# Fitting a nanobody to a helical face of a Pseudomonas DUF922 protein

A surface that mixes greasy side chains with charges of both signs poses a chemical problem: a partner must cover the nonpolar parts without stranding polar groups away from water. The largely helical site considered here, on a DUF922 domain-containing protein from Pseudomonas, is such a surface. All structures and binding outcomes are computed, not measured in the laboratory.

Target sequence: MRGIWLLLALTPLALAAEPVSSTVREQHYLVYGRTIEEIRRSIGERSPVRNAHSAFGGATETHYSASYRLVPVAETQCLLKDAAVKAESVVTLPQLAPGTLPPAVSAEWRRYYLALRAHEYQHVESARASARVAQQWLAGLQLSGPCHAARPRVRAAIEARIRMLDERDRLLDSMTDHGRSQGAELDLRIR

Starting nanobody sequence: QVQLQESGGGLVQAGGSLRLSCAASGTDLSRYADGWYRQAPGKQREWVAGIIDEDYIMYADFVKGRFTISRDNAKNTVFLQMNSLKPEDTAVYYCNRVEKGKSTRDQPWGKGTQVTVSS

Predicted complex (target, then binder):
């Protein structure tokens, strides 16, 4: 009698999910128009996202925060434990009011909206990666002296790191002209 | 004022590789970002890749891991390694350096370097 042994292939176990260090909330403002030029004007009039000179179609605002514990391990030694950095992003995008549009206008609005949204979510992905890198930096921070002396230095180092992350977000917009070089600009030639 | 000069373009068959270089000059100690851009005939100039420092690099979605941006700070030179080139990558390629508080609209563009990918 011959026994047949079935060899079952072992599949690798799925790795545990990564810790969540980033949150995203999306919000919209209404815009109106039946032509591309009218829609562009409505963005200029209604967008809550602006500086002294311009209104923008969308924005991503990210708040970075850090948490940690300082643990005394000797009279002149302090450890930093439980380091976490998170990013909380709010994405603001236009929403075209419901209505019938010429097919070419509708198609251009869809193209523009998707390009703008992709640019804004590039900020979100950048913030997520930046929070992860900042968390690794904080977890590796070497402290000297007792915890009461280290505390203001840790706070200052975190504040300086967060300013650097904020500057990276601004440079992304400067480099891409607020997403316009990524297609986030309405084509006024479309009728 | 920063001056930038692109080089390394040429004619290559689909699937081939090119390495673009961007020589930068200037003495501004401000932090800034370097980027690569491209413009095909009749199209708008589009962003391809950017680098702010050694640990903050970004790519356009159409790159899909085919291009690598890098920077040699000692030589003040930015590179774009382009692999697995496709005919749709045919364009004039430009570099630009964005200073704090400015945008690419504020900076003059160079002549660029032509990349032509034949099928």
């Amino acid at each position: 009698m011959r026994g047949i042994w079935l060899l079952l292939a072992l599949t690798p176990l799925a790795l545990a999910a990564e810790p969540v260090s980033s949150t995203v909330r999306e919000q919209h403002y209404l815009v109106y128009g039946r032509t591309i030029e009218e829609i562009r004007r409505s963005i200029g009039e209604r967008s809550p996202v602006r500086n002294a000179h311009s209104a923008f179609g969308g924005a991503t605002e990210t708040h970075y925060s850090a948490s940690y514990r300082l643990v005394p391990v000797a009279e002149t030694q302090c450890l930093l434990k439980d380091a976490a950095v998170k990013a909380e992003s709010v994405v603001t995008l236009p929403q075209l009011a419901p209505g019938t549009l010429p097919p070419a206008v509708s198609a251009e609005w869809r193209r523009y909206y998707l390009a703008l949204r992709a640019h804004e979510y590039q900020h979100v992905e950048s913030a997520r990666a930046s929070a992860r890198v900042a968390q690794q930096w904080l977890a590796g921070l070497q402290l000297s002296g007792p915890c009461h002396a280290a505390r203001p230095r840790v706070r200052a180092a975190i504040e300086a790191r967060i300013r650097m992350l904020d500057e990276r977000d601004r440079l992304l917009d400067s480099m891409t002209d607020h997403g316009r070089s990524q297609g986030a600009e309405l084509d006024l030639r479309i009728r | 004022q920063v001056q930038l000069q692109e080089s390394g373009g040429g004619l290559v068959q689909a699937g081939g590789s090119l390495r673009l270089s961007c020589a930068a000059s200037g003495t501004d100690l401000s932090r800034y970002a370097d980027g690569w851009y491209r413009q095909a005939p009749g199209k708008q100039r589009e962003w391809v890749a950017g680098i702010i420092d050694e640990d903050y690099i970004m790519y356009a979605d159409f790159v899909k891991g085919r291009f690598t941006i890098s920077r040699d700070n000692a030589k003040n030179t930015v590179f774009l390694q382009m692999n697995s080139l496709k005919p749709e990558d045919t364009a004039v390629y430009y570099c630009n350096r964005v200073e704090k508080g400015k945008s690419t609209r504020d900076q003059p563009w160079g002549k660029g370097t032509q990349v032509t990918v034949s099928s």

Numbering runs sequentially along each chain rather than by an antibody scheme. Residues cited with numbers above 119 are the target's, and the rest are the nanobody's. Each variant is built on the current lead, initially the starting design, and compared with it.

## Isoleucine 52 to valine, aspartate 55 to serine, tyrosine 56 to phenylalanine

In CDR2, Ile52 rests against Arg168 and Leu171, Asp55 forms a salt bridge with Arg168, and Tyr56 lies against Arg168 and hydrogen-bonds to Ser126. Predicted affinity worsens, and the changes are dropped. Val52 reaches only Leu171, Ser55 loses the bridge, and Phe56 loses the hydrogen bond. These losses may add up, but their shares are unknown.

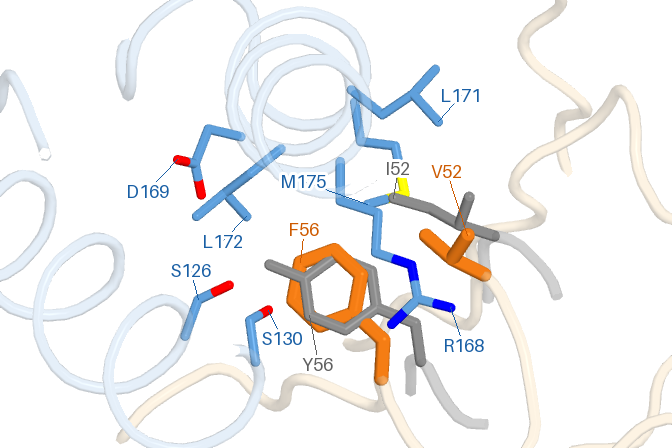
Tyrosine 56 to phenylalanine and isoleucine 52 to valine near Ser126, Arg168 and Leu171, with old side chains gray, new ones orange and target residues blue. These views use one predicted model apiece and draw its polar contacts as dashes; the text counts only contacts that most of the models share.

## Arginine 31 to lysine, threonine 104 to serine

Arg31 in CDR1 has no steady contact, while Thr104 in CDR3 leans on Met175. Relative to the current lead, the modelled interaction is neither stronger nor weaker, and neither change is kept. Lys31 grazes Leu171, and Ser104 hydrogen-bonds to the backbone of Ser174 and Met175, perhaps offsetting the lost packing.

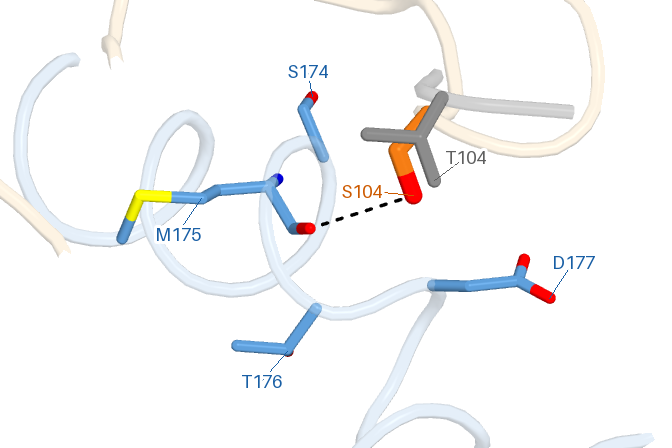
Threonine 104 to serine beside Ser174 and Met175.

## Aspartate 34 to tyrosine

Asp34 in CDR1 only brushes Met175. The change improves predicted binding, and this variant becomes the current lead. Tyr34 is just as peripheral, but Trp47 and Met58 now reach Met175, while Asp55 loses its salt bridge. The benefit is probably indirect, perhaps from removing a charge near a nonpolar patch.

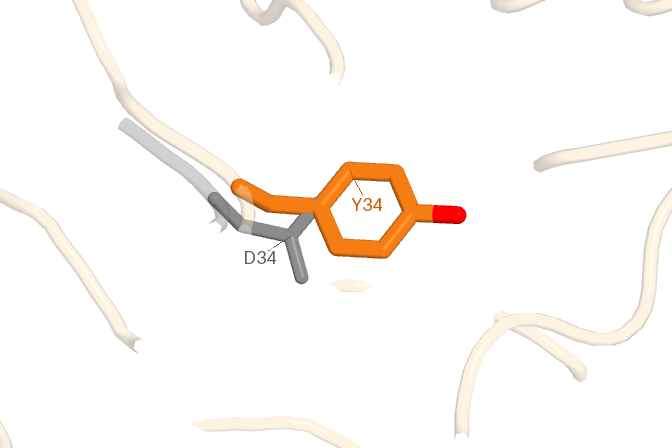
Aspartate 34 to tyrosine, with no target residue close enough to be drawn.

## Glycine 50 to arginine

Gly50 in CDR2 makes only glancing contact with Met175. This variant is expected to bind far less avidly than the current lead and is discarded. No reliable bound structure emerges; a long, charged side chain probably cannot fit where glycine lets the target approach.

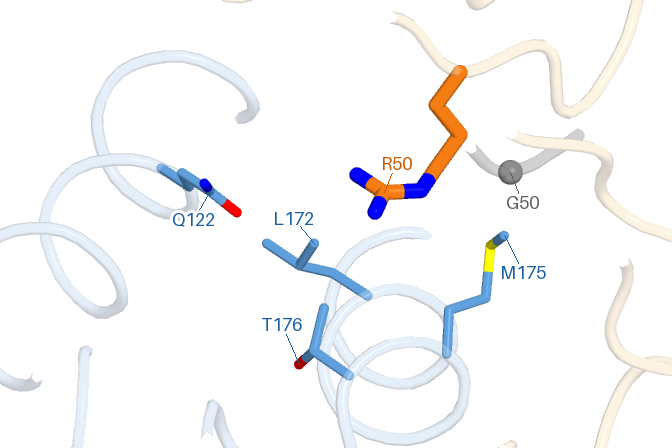
Glycine 50 to arginine near Leu172 and Met175.

## Isoleucine 52 to threonine

Ile52 again starts against Arg168 and Leu171. Predicted affinity is maintained, and the current lead stands. Thr52 keeps only Leu171 and Asp53 loses its bridge to Arg168, but new contacts, including Tyr37 with Met175 and Glu54 with Met164, may compensate.

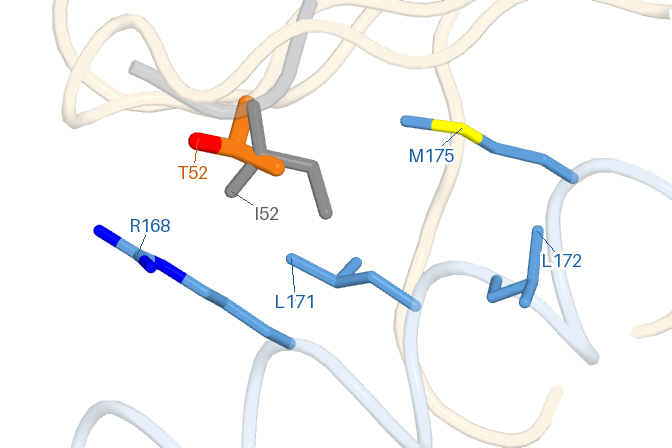
Isoleucine 52 to threonine beside Arg168 and Leu171.

## Glutamate 99 to asparagine, arginine 105 to tyrosine

In CDR3, Glu99 skims Leu171 and Ser174, while Arg105 forms a salt bridge with Asp177 and sits near the like-charged Arg180. The modelled interaction becomes far weaker, so both changes are rejected. Asn99 makes a backbone hydrogen bond to Ser174, and Tyr105 lies against Asp177 and Ser181. Losing the salt bridge is the likeliest cause, though neither change is tested alone.

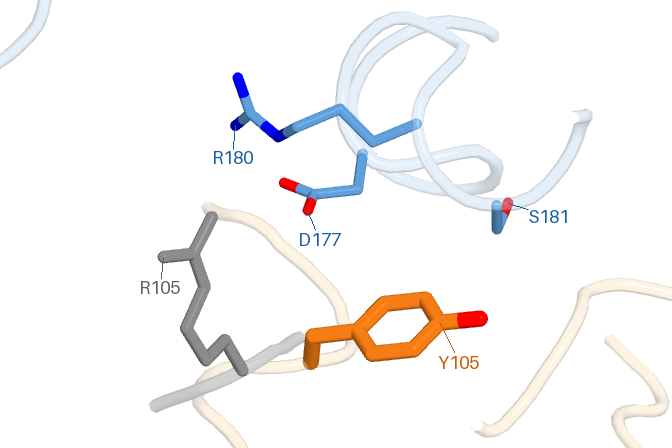
Arginine 105 to tyrosine near Asp177, Arg180 and Ser181.

## Valine 98 to serine

Val98 in CDR3 sits against Ser174 and Met175. The prediction is poorer binding, and valine stays. Ser98 touches the same residues, but Gly101 loses its backbone hydrogen bond to Ser174. A small hydroxyl probably covers methionine less well than a branched hydrocarbon does.

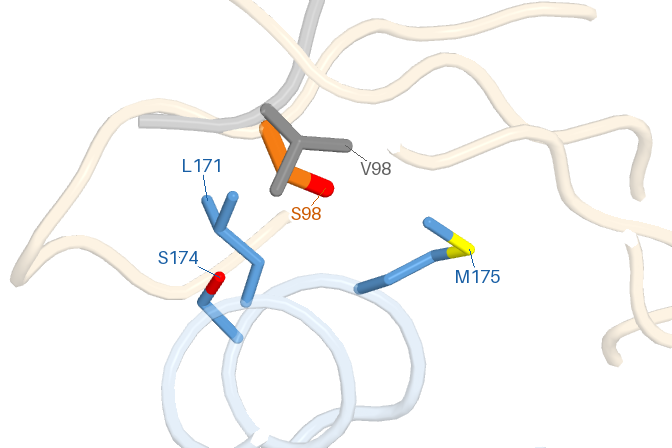
Valine 98 to serine beside Ser174 and Met175.

## Aspartate 53 to tyrosine, tyrosine 56 to phenylalanine, threonine 104 to serine

Asp53 pairs with Arg168, Tyr56 contacts Arg168 and hydrogen-bonds to Ser126, and Thr104 lightly meets Ser174 and Met175. The variant should bind about as well as the current lead and is set aside. Tyr53 hydrogen-bonds to Glu167 and covers Arg168 and Leu171, Phe56 retains its packing, and Ser104 bonds to the target backbone. These gains plausibly balance the lost salt bridge and hydrogen bond.

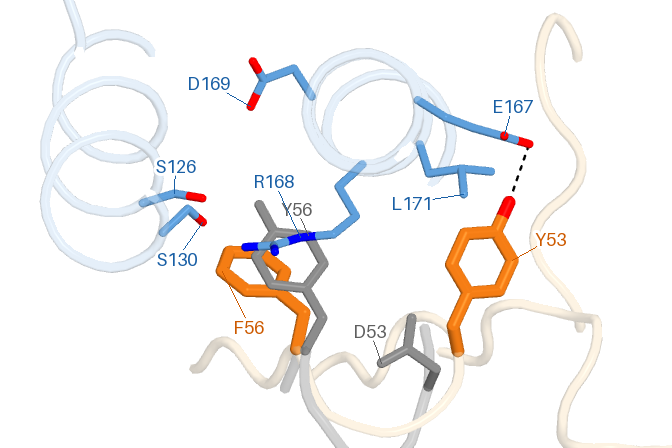
Tyrosine 56 to phenylalanine and aspartate 53 to tyrosine near Ser126, Glu167 and Arg168.

## Lysine 100 to alanine

Lys100 in CDR3 holds its positive charge close to Arg170. Predicted affinity improves, and the change is carried forward. Ala100 nestles against Arg170 and Leu171, so the gain likely combines relief from repulsion with a closer nonpolar fit.

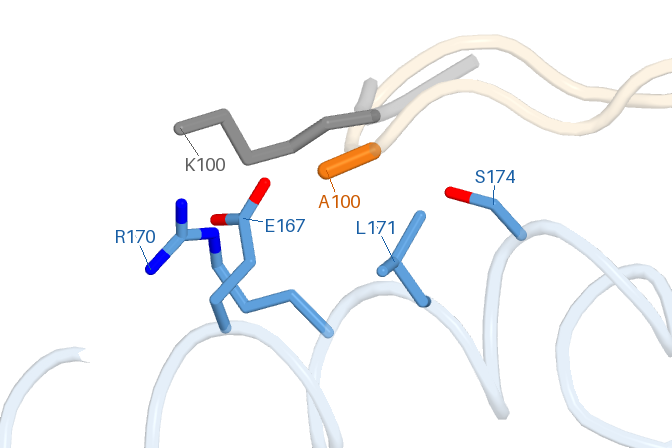
Lysine 100 to alanine beside Arg170 and Leu171.

## Tyrosine 34 to methionine, tyrosine 56 to tryptophan, threonine 104 to tryptophan

Tyr34 grazes Met175, Thr104 rests on it, and Tyr56 engages Ser126 and Arg168. The computed interaction is no stronger or weaker, leaving the current lead in place. Met34 remains peripheral, Trp56 keeps the Ser126 hydrogen bond and reaches Leu172 and Met175, and Trp104 bonds to Asp177. Trp47, Met58 and Ser103 each lose a contact, so the added bulk seems merely to redistribute the interface.

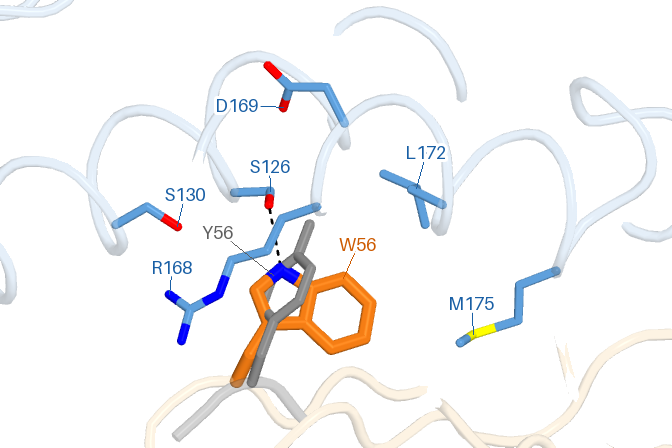
Tyrosine 56 to tryptophan near Ser126, Arg168, Leu172 and Met175.

## Leucine 29 to isoleucine, isoleucine 52 to threonine

Leu29 in CDR1 has no lasting contact, and Ile52 touches Arg168 and Leu171. Predicted binding is essentially unaffected, and the pair is not adopted. Ile29 stays off the target, while Thr52 brings much the same exchange of contacts as before.

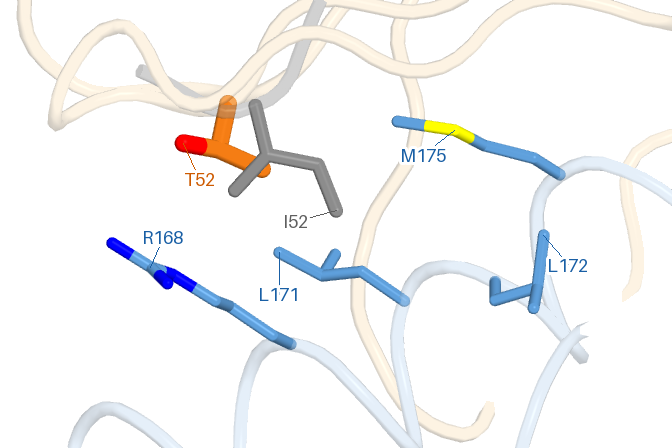
Isoleucine 52 to threonine near Arg168, Leu171 and Leu172.

## Isoleucine 52 to threonine, aspartate 53 to threonine

Ile52 lies against Arg168 and Leu171, beside the salt bridge from Asp53 to Arg168. This variant is expected to bind more avidly and becomes the current lead. Thr52 keeps Leu171 and Thr53 has no steady contact, while Tyr37 gains Met175, Glu54 gains Met164, and the Tyr59 backbone bonds to Gln122. Because Thr52 was neutral in earlier leads, Thr53 or the pairing may be responsible, perhaps by letting CDR2 resettle.

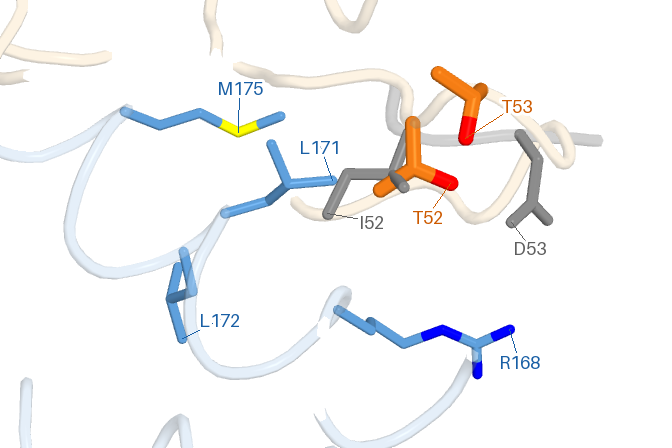
Isoleucine 52 and aspartate 53 to threonine near Arg168 and Leu171.

## Methionine 58 to phenylalanine, glutamate 99 to isoleucine, serine 103 to proline

Met58 in CDR2 touches Leu172 and Met175. In CDR3, the Glu99 backbone bonds to Ser174 and Ser103 bonds to Asp177. Predicted affinity improves, and all three changes are kept. Phe58 spans Gln122, Ser126, Arg168, Leu172 and Met175, and Ile99 preserves the backbone bond. Pro103 gives up the Asp177 bond and Tyr56 its Ser126 bond, but Thr104 gains backbone bonds to Ser174. Broader aromatic packing and a stiffer loop could both contribute.

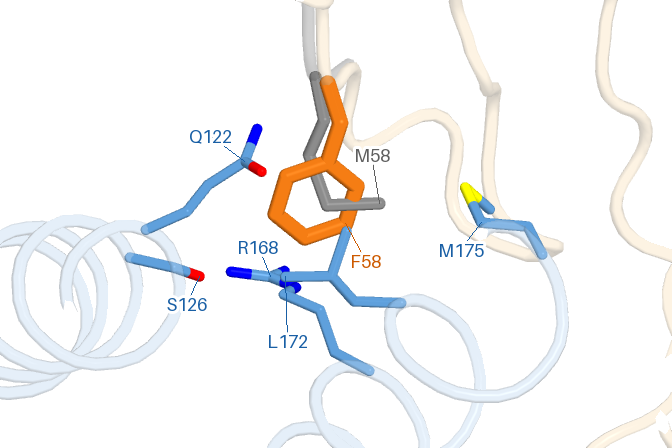
Methionine 58 to phenylalanine among Gln122, Ser126, Arg168, Leu172 and Met175.

## Tyrosine 34 to lysine, phenylalanine 58 to leucine

Tyr34 sits at the fringe of Met175, while Phe58 fills the patch around Leu172. The modelled interaction is far weaker, and the variant is discarded. Its placement is too uncertain to assign contacts. A new charge near Met175, the loss of the ring, or both could be at fault.

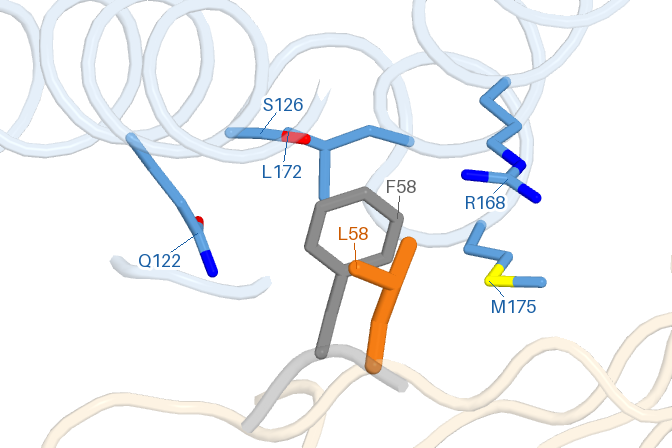
Phenylalanine 58 to leucine near Gln122, Leu172 and Met175.

## Glutamate 54 to aspartate

Glu54 in CDR2 touches Met164 and now forms a salt bridge with Arg168. Predicted binding is unaffected, so glutamate stays. Asp54 preserves both interactions, suggesting that either length of acid serves.

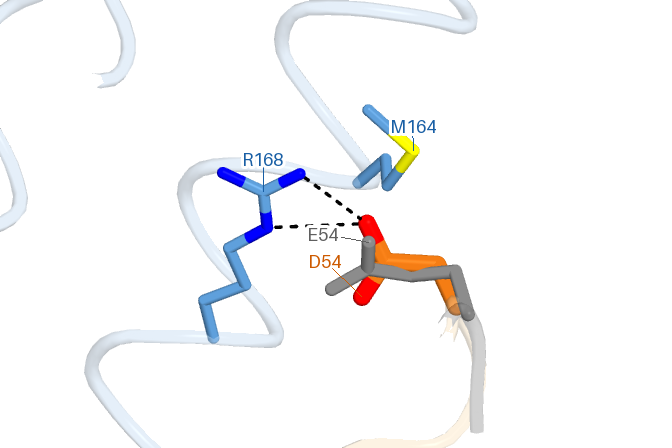
Glutamate 54 to aspartate beside Met164 and Arg168.

## Phenylalanine 58 to glutamate

Phe58 lies between the helix bearing Gln122 and Ser126 and that bearing Leu172 and Met175. The variant should bind far less avidly and is rejected. The prediction settles on no dependable complex, probably because a carboxylate is costly to bury against leucine and methionine.

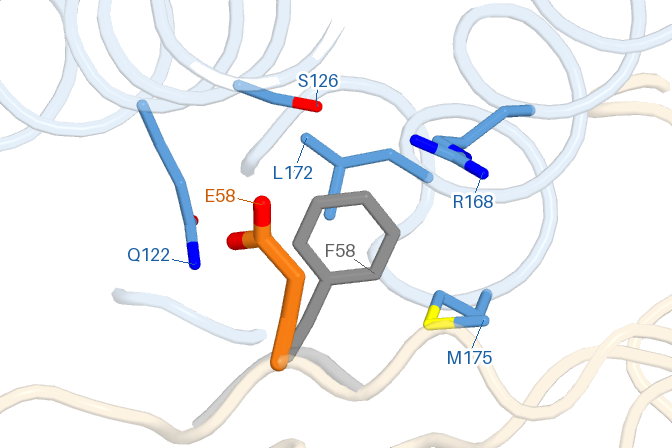
Phenylalanine 58 to glutamate, laid onto the earlier design's pose, near Arg168, Leu172 and Met175.

## What the target asks of a binder

The best design carries Tyr34, Thr52, Thr53, Phe58, Ile99, Ala100 and Pro103. It is predicted to bind far better than the start, with a confidently modelled interface.

Final sequence: QVQLQESGGGLVQAGGSLRLSCAASGTDLSRYAYGWYRQAPGKQREWVAGITTEDYIFYADFVKGRFTISRDNAKNTVFLQMNSLKPEDTAVYYCNRVIAGKPTRDQPWGKGTQVTVSS

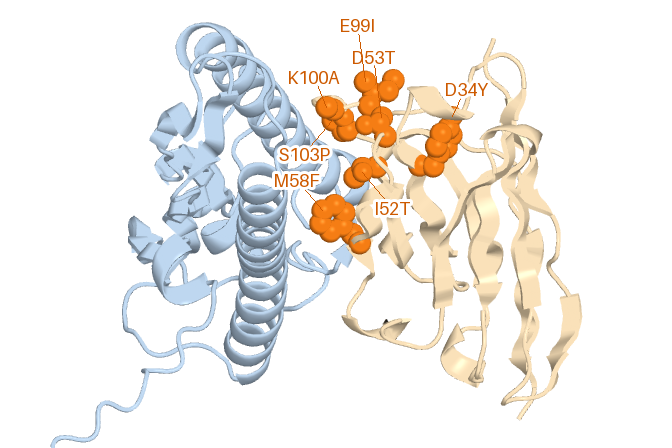
The final complex, with the target pale blue, the nanobody pale orange and side chains that differ from the start as orange spheres.

The predictions favor a nonpolar cover over Leu171, Leu172 and Met175, supplied by framework Tyr37 and Trp47, an aromatic ring at 58, valine at 98 and a small, uncharged residue at 100. The CDR3 backbone hydrogen-bonds to Ser174, and charge pairs flank this core, with an acid at 54 facing Arg168 and arginine at 105 facing Asp177 and Glu185. Positions 52, 56 and 104 appear more accommodating, and the original acids at 53 and 55 need not bridge to Arg168.

The predictions disfavor arginine in place of Gly50, an acid at 58, serine at 98 and a positive charge beside Arg170. Less certainly, they argue against charge at 34 and against giving up Arg105.